Designing a minibinder against thioredoxin

A tryptophan, with its broad indole ring, sits just ahead of the two catalytic cysteines of thioredoxin, the target here. The binder facing it is an 86-residue helical protein. Every structure and outcome below is a model's prediction, plausible but untested by experiment.

Target sequence: MTPRLLPFALLVLALAGCSAPDADAPATVAGTPPPPAAVPASNPAEAPAAGANPGVVAETAAMPRLQARTVAGEDYDLAGHRGKWVVVNFWATWCGPCLQEMPELSALHAMRDNVEVVGLAYEDIEPDDMRAFLEKHPVAYPIVILDPYDPPKDFATPRGLPMTYLIGPDGKVAHQFLGPVDAGKIEQAIVAAGGKVG

Starting binder: MRLLLLIILLGFIEVFENYDDDDDDEDYYYYIISYANGKFFEYGEENIEETHYAILFFDKIYKFIKKNKRKPSKEEIIKLFLEIFR

Predicted complex (target, then binder):
Amino acid sequence: MTPRLLPFALLVLALAGCSAPDADAPATVAGTPPPPAAVPASNPAEAPAAGANPGVVAETAAMPRLQARTVAGEDYDLAGHRGKWVVVNFWATWCGPCLQEMPELSALHAMRDNVEVVGLAYEDIEPDDMRAFLEKHPVAYPIVILDPYDPPKDFATPRGLPMTYLIGPDGKVAHQFLGPVDAGKIEQAIVAAGGKVG
Amino acid sequence: MRLLLLIILLGFIEVFENYDDDDDDEDYYYYIISYANGKFFEYGEENIEETHYAILFFDKIYKFIKKNKRKPSKEEIIKLFLEIFR
């Protein structure tokens, strides 16, 4: 049993054992997330993958390609952004930590002449629904909607959301961030890769 | 069997069945999905295929709630879970 999932099982057990107060619990269970569930100790032995799924990409290319149409209706080609640091951010509208980092990513994109951001929505959402969402959650950078069942082949399946890549001016992956980021972490990674934040 | 996926399935079933509140606050259900993603992220690094299916499942739960303006029933949660395995 891995200790990383034990708290999730405690949530499940607590809810099963504490059903008496649920009628009085406010719908606004106040921003405190439920604790995580536990995971049994066994890691599944290498069972056959559930049919080699074309939606699963094993690894990110060293110099990834991305060509898509943005929600705003513009063509986006990552190769056209050489000479700039590009922050590629995998997110979804249902992902709270993703939404929390969007204002910092917008500021980074807007305030740094040599840094750009592109958001890749990893979800099955219609463009009109995404536009309505972005009216309530505006960003300064282009948004692309991916198809999670047929995602870009040069980026590995995210291990979770958010997931962020820093692409150098030469088009190569300079760094990847698993989980939430802020502008400071991104700027530190630029400096660590020999760049300057302008 | 994908043990982490099964735990997530059982977790959604338990939470949605036992925290039913007459006020049907959609923000609370969206919060549950976001919380599950955050906790899965802490533990989901072991198997990329499980991560893929978990993200698809979160998306299906979210879309159900957004479309229907209510939480899914136990049977609907199971149906959504089975649909991620196209």
């Amino acid at each position: 049993m891995t200790p990383r999932l034990l708290p999730f099982a405690l949530l499940v057990l607590a809810l099963a054992g504490c059903s008496a107060p649920d009628a009085d619990a406010p719908a606004t269970v106040a921003g405190t997330p439920p604790p995580p569930a536990a995971v049994p100790a066994s890691n599944p032995a290498e069972a056959p993958a559930a049919g080699a799924n074309p939606g699963v990409v094993a690894e990110t290319a060293a110099m990834p390609r991305l060509q898509a149409r943005t929600v705003a209706g513009e063509d986006y080609d990552l190769a056209g952004h050489r000479g700039k640091w590009v922050v590629v951010n995998f997110w979804a509208t249902w992902c709270g930590p993703c939404l929390q980092e969007m204002p910092e990513l917008s500021a980074l994109h807007a305030m740094r002449d040599n840094v750009e951001v592109v958001g890749l929505a990893y979800e099955d959402i219609e463009p009109d629904d995404m536009r309505a969402f972005l009216e309530k959650h505006p960003v300064a950078y282009p948004i692309v909607i991916l198809d999670p069942y047929d995602p870009p082949k040069d980026f590995a399946t995210p291990r979770g959301l958010p997931m962020t890549y820093l692409i150098g001016p030469d088009g190569k992956v300079a760094h990847q961030f698993l989980g939430p980021v802020d502008a400071g972490k991104i700027e530190q990674a630029i400096v660590a890769a020999g760049g300057k934040v302008g | 069997m994908r043990l982490l996926l099964l735990i997530i399935l059982l977790g959604f079933i338990e939470v949605f069945e036992n925290y039913d509140d007459d006020d049907d606050d959609e923000d609370y259900y969206y919060y549950i999905i976001s919380y599950a993603n955050g906790k899965f992220f802490e533990y989901g690094e072991e198997n990329i295929e499980e991560t893929h299916y978990a993200i698809l499942f979160f998306d299906k739960i979210y879309k159900f709630i957004k479309k229907n303006k209510r939480k899914p029933s136990k049977e609907e949660i199971i149906k959504l879970f089975l649909e991620i395995f196209r």

Each trial is compared with the parent sequence, the best design so far. Replaced residues always belong to the binder, and the residues they touch belong to the target.

Q: Binder helix 3 sets H52 against the target's G55 and V56, I55 against W94, Y122 and L161, and D59 beside the acidic E123 and D124, with a hydrogen bond to the D124 backbone. What does H52→F/I55→Y/D59→Y do?

A: The predicted effect is negative, and the model finds no reliable binding arrangement. Three large rings may crowd this face, though none can be blamed individually.

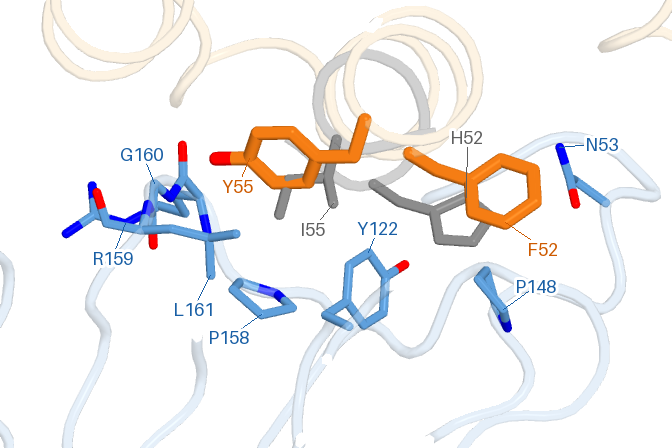
I55→Y and H52→F near target Y122, P148 and L161, with old side chains gray, new ones orange and target residues blue. Dashes in these pictures mark polar contacts in a single prediction; only those that persist from model to model count as bonds in the text.

Q: Y35 in helix 2 has no lasting target contact, while F58 in helix 3 leans on the target's W94. How does Y35→I/F58→L fare?

A: The predicted effect is neutral. The binder repositions, I35 remains unengaged, and L58 still meets W94, suggesting that this contact does not require an aromatic ring.

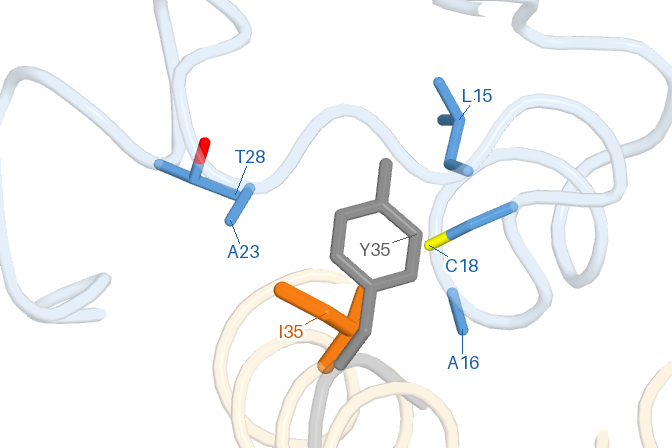
Y35→I with target L15, A16 and C18, the old binder overlaid on the new pose.

Q: I55 nestles among the target's W94, Y122 and L161. What follows from I55→S?

A: A large negative effect is predicted. No dependable placement of the binder remains. Small, polar serine probably leaves a hydrophobic hollow unfilled; since the tyrosine variant also lost, both size and nonpolar character may matter.

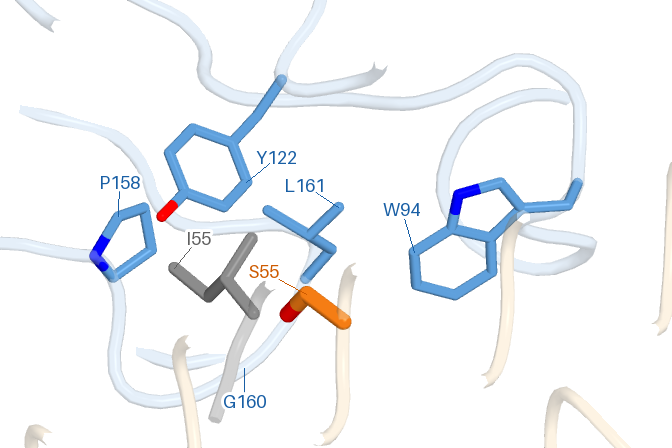
I55→S beside target W94, Y122 and L161.

Q: H52 touches the target's G55 and V56, and K63, further along helix 3, forms a salt bridge and hydrogen bond with D124. What about H52→Y/K63→H?

A: The predicted effect is positive, and both replacements enter the parent sequence. In an adjusted pose, Y52 keeps the old contacts, adds target T157 and hydrogen-bonds to the P148 backbone. H63 trades the salt bridge for a hydrogen bond to E123 and contact with I125. Tyrosine's longer reach plausibly helps, but either change could be responsible.

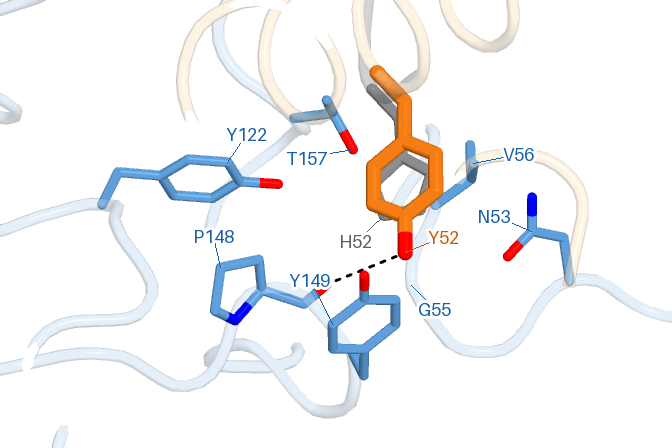
H52→Y among target G55, V56, P148 and T157.

Q: L10 in helix 1 grazes the target's L11, A36 in helix 2 touches F8, and Y52 reaches G55, V56, T157 and P148. Where does L10→M/A36→F/Y52→H lead?

A: It leads to a negative predicted effect. M10 and F36 keep similar contacts, while H52 bonds to the target's G55 backbone but loses T157 and P148. That fits a benefit from tyrosine, although the binder also moves and sheds contacts with target R4, L5 and A9.

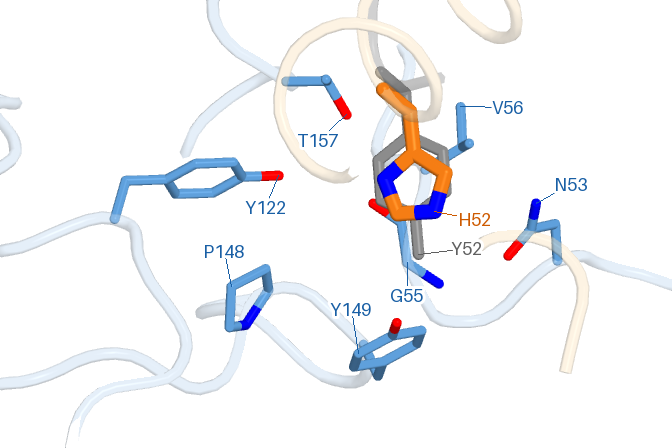
Y52→H with target G55, V56, P148 and T157.

Q: I7 in helix 1 lies against the target's V12 and L15, Y30 in helix 2 against T93, W94 and L99, and T51 in helix 3 against R159. What comes of I7→T/Y30→R/T51→V?

A: The predicted effect is strongly positive, and all three join the parent sequence. T7 touches target L11 and L15, and V51 stays on R159. R30 hydrogen-bonds to the T93 backbone while lying along W94, G96 and L99, and binder S34 gains a bond to the W94 backbone. Arginine's long stem and donor-rich tip seem suited to this loop, but its share of the gain is unknown.

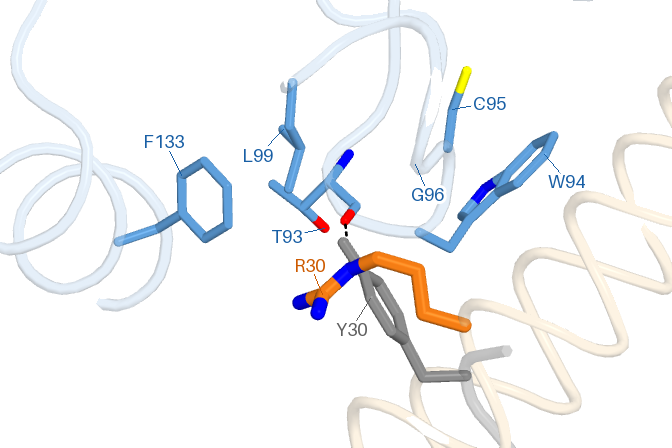
Y30→R beside target T93, W94, G96 and L99.

Q: F58 rests on the target's W94. How does F58→Y compare?

A: Here the predicted effect is negative. Y58 still touches W94, but the binder moves and its Y19 leaves target R4. As leucine was tolerated earlier, the added hydroxyl may be unwelcome in a nonpolar spot.

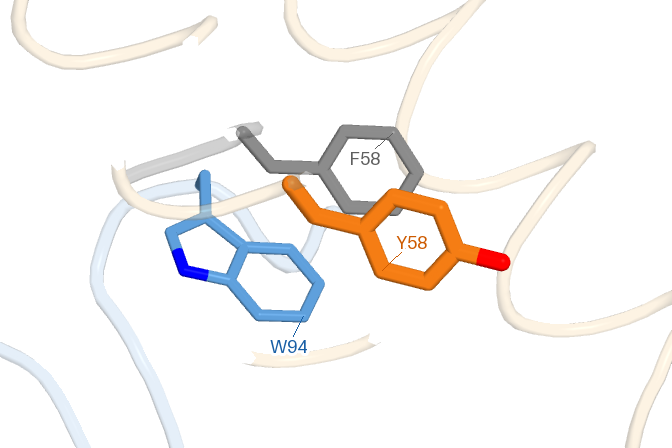
F58→Y next to target W94.

Q: Y28 in helix 2 contacts the target's R4, E49 in helix 3 skims N53 and V56, and E83 in helix 4 skims Y149. What does Y28→F/E49→L/E83→S bring?

A: The model predicts a negative effect. The pose changes, yet each new residue keeps its predecessor's neighbors, so the contacts do not explain the loss.

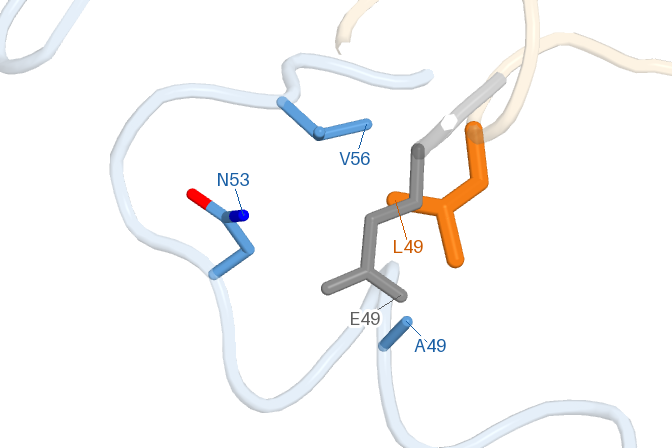
E49→L near target A49, N53 and V56.

Q: In helix 3, I48 sits against the target's V56, T157 and R159, and Y62 against W94. What happens with I48→N/Y62→H?

A: The predicted effect is negative and large. N48 only brushes the target around V56 and T157, while H62 stays on W94. As the binder moves, its R30 loses G96 and L99, and its H63 loses the bond to E123. Reduced hydrophobic surface at either position could be the cause.

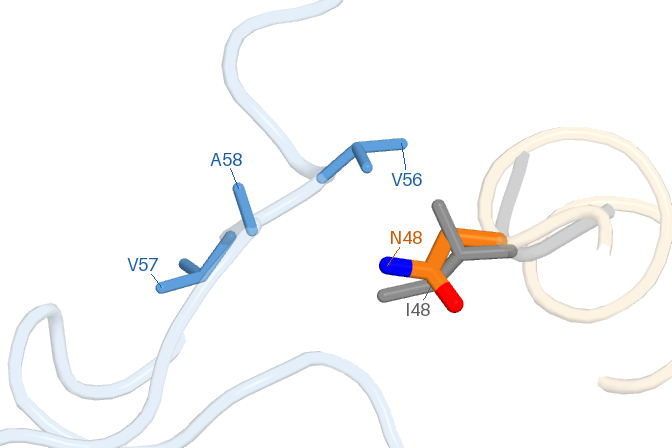
I48→N with target V56, V57 and A58, the old binder overlaid on the new pose.

Q: N37 in helix 2 touches the target's W94 and L161 and hydrogen-bonds to the L161 backbone. What is the result of N37→K?

A: A strongly negative effect is predicted. K37 keeps those contacts, bond included, but the binder is displaced and its F41 loses target L161 and G179. Lysine is probably too long to make that bond without disturbing the surrounding fit.

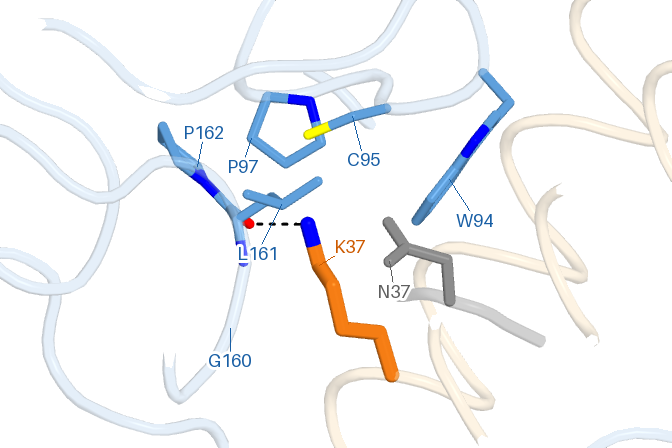
N37→K between target W94, G160 and L161.

Q: F12 in helix 1 meets the target's F8, N37 engages W94 and L161, and loop residue G44 has no regular partner. What about F12→A/N37→T/G44→D?

A: This predicted effect is also strongly negative. A12 and D44 make no lasting contact, T37 retains only W94, and binder F58 leaves W94 as the pose changes. Threonine may be too short where lysine was too long, though the other replacements could contribute.

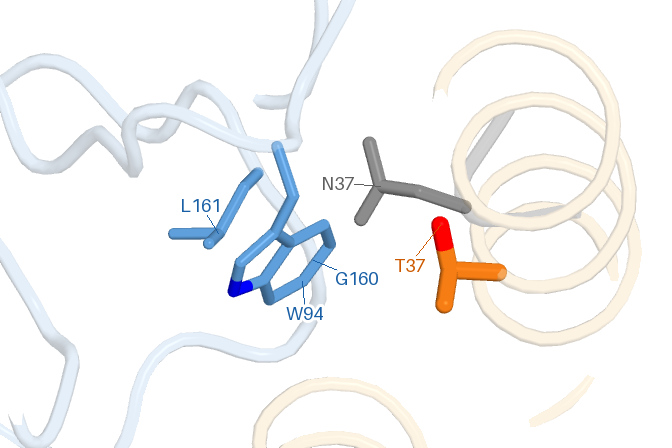
N37→T with target W94, G160 and L161.

Q: In helix 2, I32 touches the target's F8, and F41 spreads across R159, G160, L161, L178 and G179. How does I32→A/F41→N turn out?

A: Its predicted effect is negative. A32 still reaches F8. N41 keeps G160 and bonds to the L161 backbone but gives up R159, L178 and G179. One hydrogen bond seemingly cannot replace the ring's broad coverage, although shrinking position 32 may also cost something.

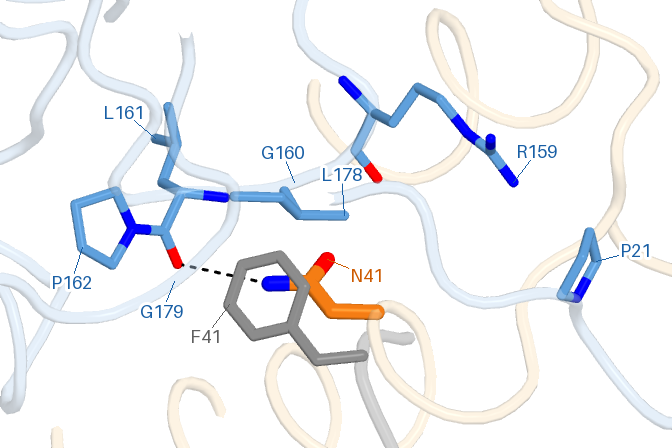
F41→N amid target R159, G160, L161, L178 and G179.

Q: F40 in helix 2 only glances off the target's R159 and G160. What does F40→L do?

A: The predicted effect is positive, and L40 passes into the parent sequence. It settles against target G160. Binder Y43 gains a backbone hydrogen bond to R159, I55 reaches P158, and D59 bonds to W94. The smaller leucine probably lets the binder sit closer to this loop.

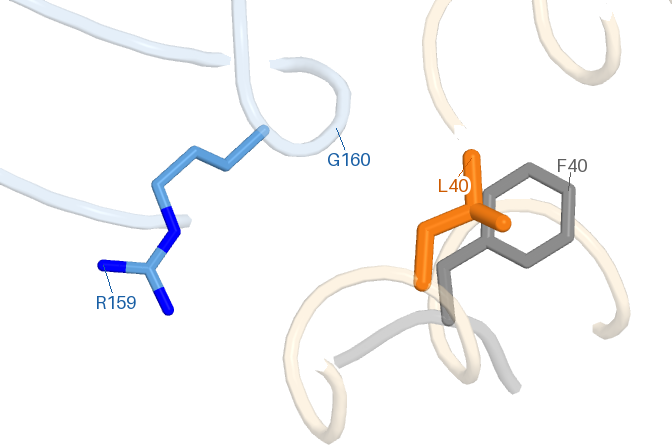
F40→L beside target R159 and G160.

Q: F12 and A36 both contact the target's F8, which Y35 just brushes. What follows from F12→Y/Y35→L/A36→I?

A: The prediction is a large negative effect. Y12 and L35 lose touch with the target, while I36 stays on F8. A hydroxyl at 12 or extra bulk at 36 might spoil the fit around that ring, but the causes cannot be separated.

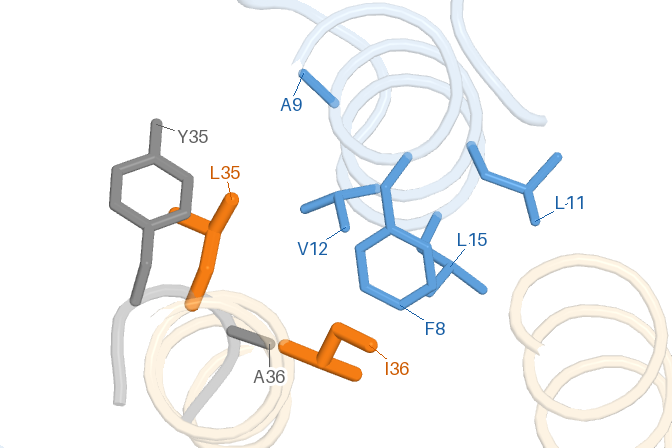
A36→I and Y35→L near target F8, L11 and V12.

Q: V15 in helix 1 makes faint contact with the target's P7. How does V15→N fare?

A: Essentially no effect is predicted, so the parent sequence stands. N15 bonds to the target's R4 backbone and touches F8, and binder D21 reaches R4. At this edge, new contacts may merely repay the cost of shedding water.

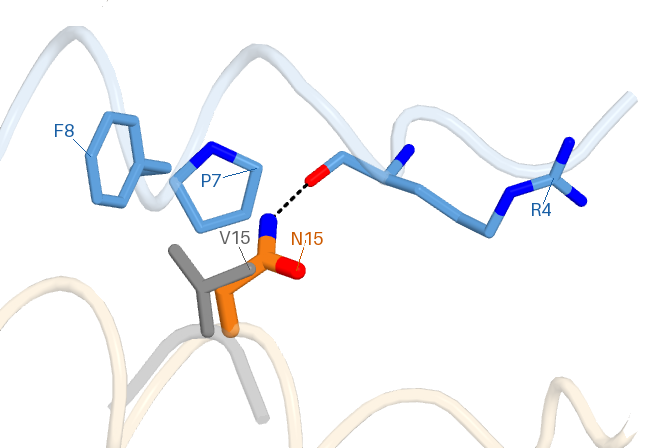
V15→N with target R4, P7 and F8.

Q: R30 bonds to the target's T93 backbone and lies along W94, G96 and L99, while A36 touches F8. Where does R30→Y/A36→F lead?

A: The predicted effect is negative. Y30 covers target W94, C95, G96 and L99, bonding to the G96 backbone instead of T93, and F36 loses F8. This is consistent with a preference for arginine, but every trial that enlarges A36 has also lost.

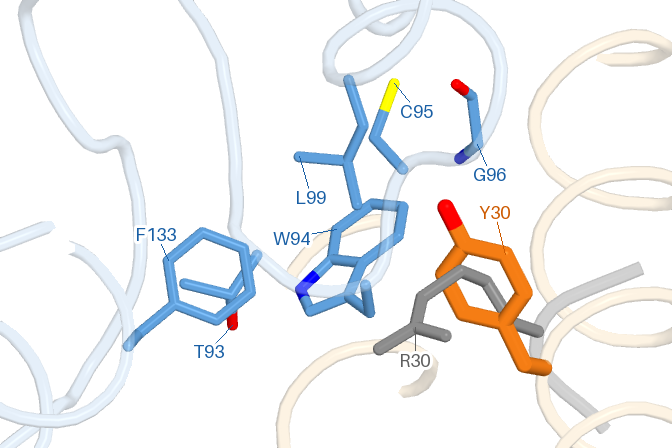
R30→Y beside target T93, W94, G96 and L99.

Q: Y62 leans on the target's W94, and E83 lightly touches Y149. What comes of Y62→L/E83→A?

A: A large negative effect is predicted. L62 and A83 keep the same partners, but the binder resettles, gaining contacts near its residues 48 to 52 while R30 loses target L99. With the histidine result, this suggests W94 favors a large ring at 62, though neither trial isolates it and both E83 variants lose too.

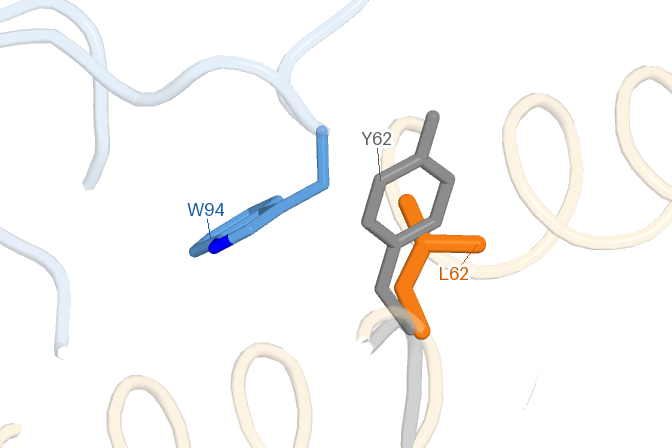
Y62→L at target W94, the old binder overlaid on the new pose.

Q: L3, near the start of helix 1, touches the target's C18. What does L3→I change?

A: The predicted effect is neutral, and the parent sequence keeps L3. I3 has no persistent target contact, so the one with C18 appears dispensable.

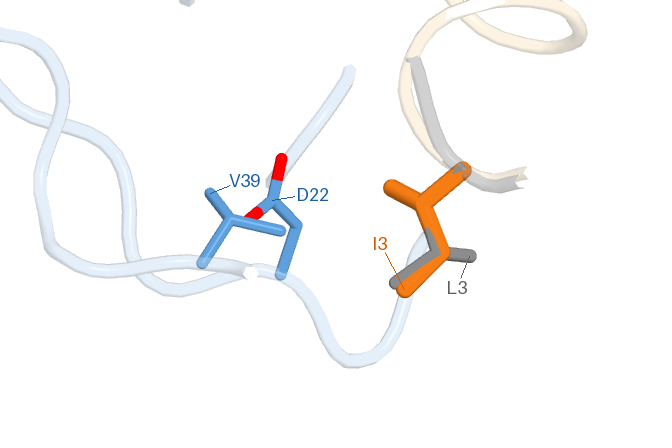
L3→I with target D22 and V39, the old binder overlaid on the new pose.

The best design carries I7→T/Y30→R/F40→L/T51→V/H52→Y/K63→H. It is predicted to be far better than the start, with a confidently modelled interface.

Final binder: MRLLLLTILLGFIEVFENYDDDDDDEDYYRYIISYANGKLFEYGEENIEEVYYAILFFDKIYHFIKKNKRKPSKEEIIKLFLEIFR

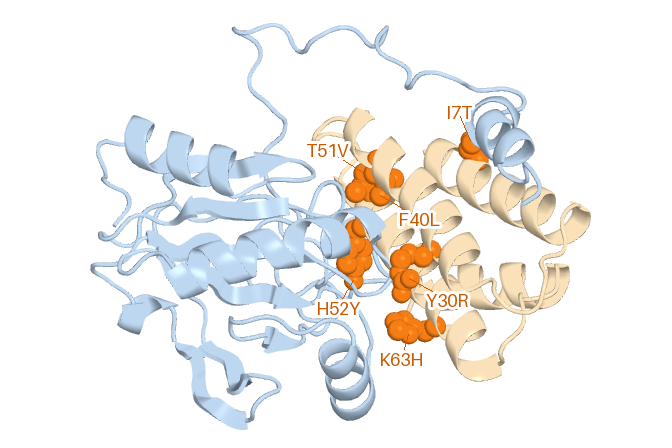
The whole final complex, with the target pale blue, the binder pale orange and side chains that differ from the start as orange spheres.

The predictions favor a binder that surrounds the target's W94 with hydrophobic side chains, here I33, I55, F58 and Y62, and hydrogen-bonds to the nearby backbone through R30, S34 and N37. Single replacements give the firmest guidance: isoleucine over serine at binder position 55, asparagine over lysine at 37, phenylalanine over tyrosine at 58, and leucine over phenylalanine at 40, facing target G160.

Combined replacements suggest, less certainly, a broad ring at binder position 41 over target R159 to L161 and L178, a nonpolar residue at 48, tyrosine at 52 and 62, and arginine at 30. Around the target's F8, they lean toward keeping binder F12 and a small A36. The changes to avoid are making the hydrophobic contact residues at 41, 48 and 55 small and polar, crowding helix 3 with several new rings, and trusting an added hydrogen bond to make up for lost packing.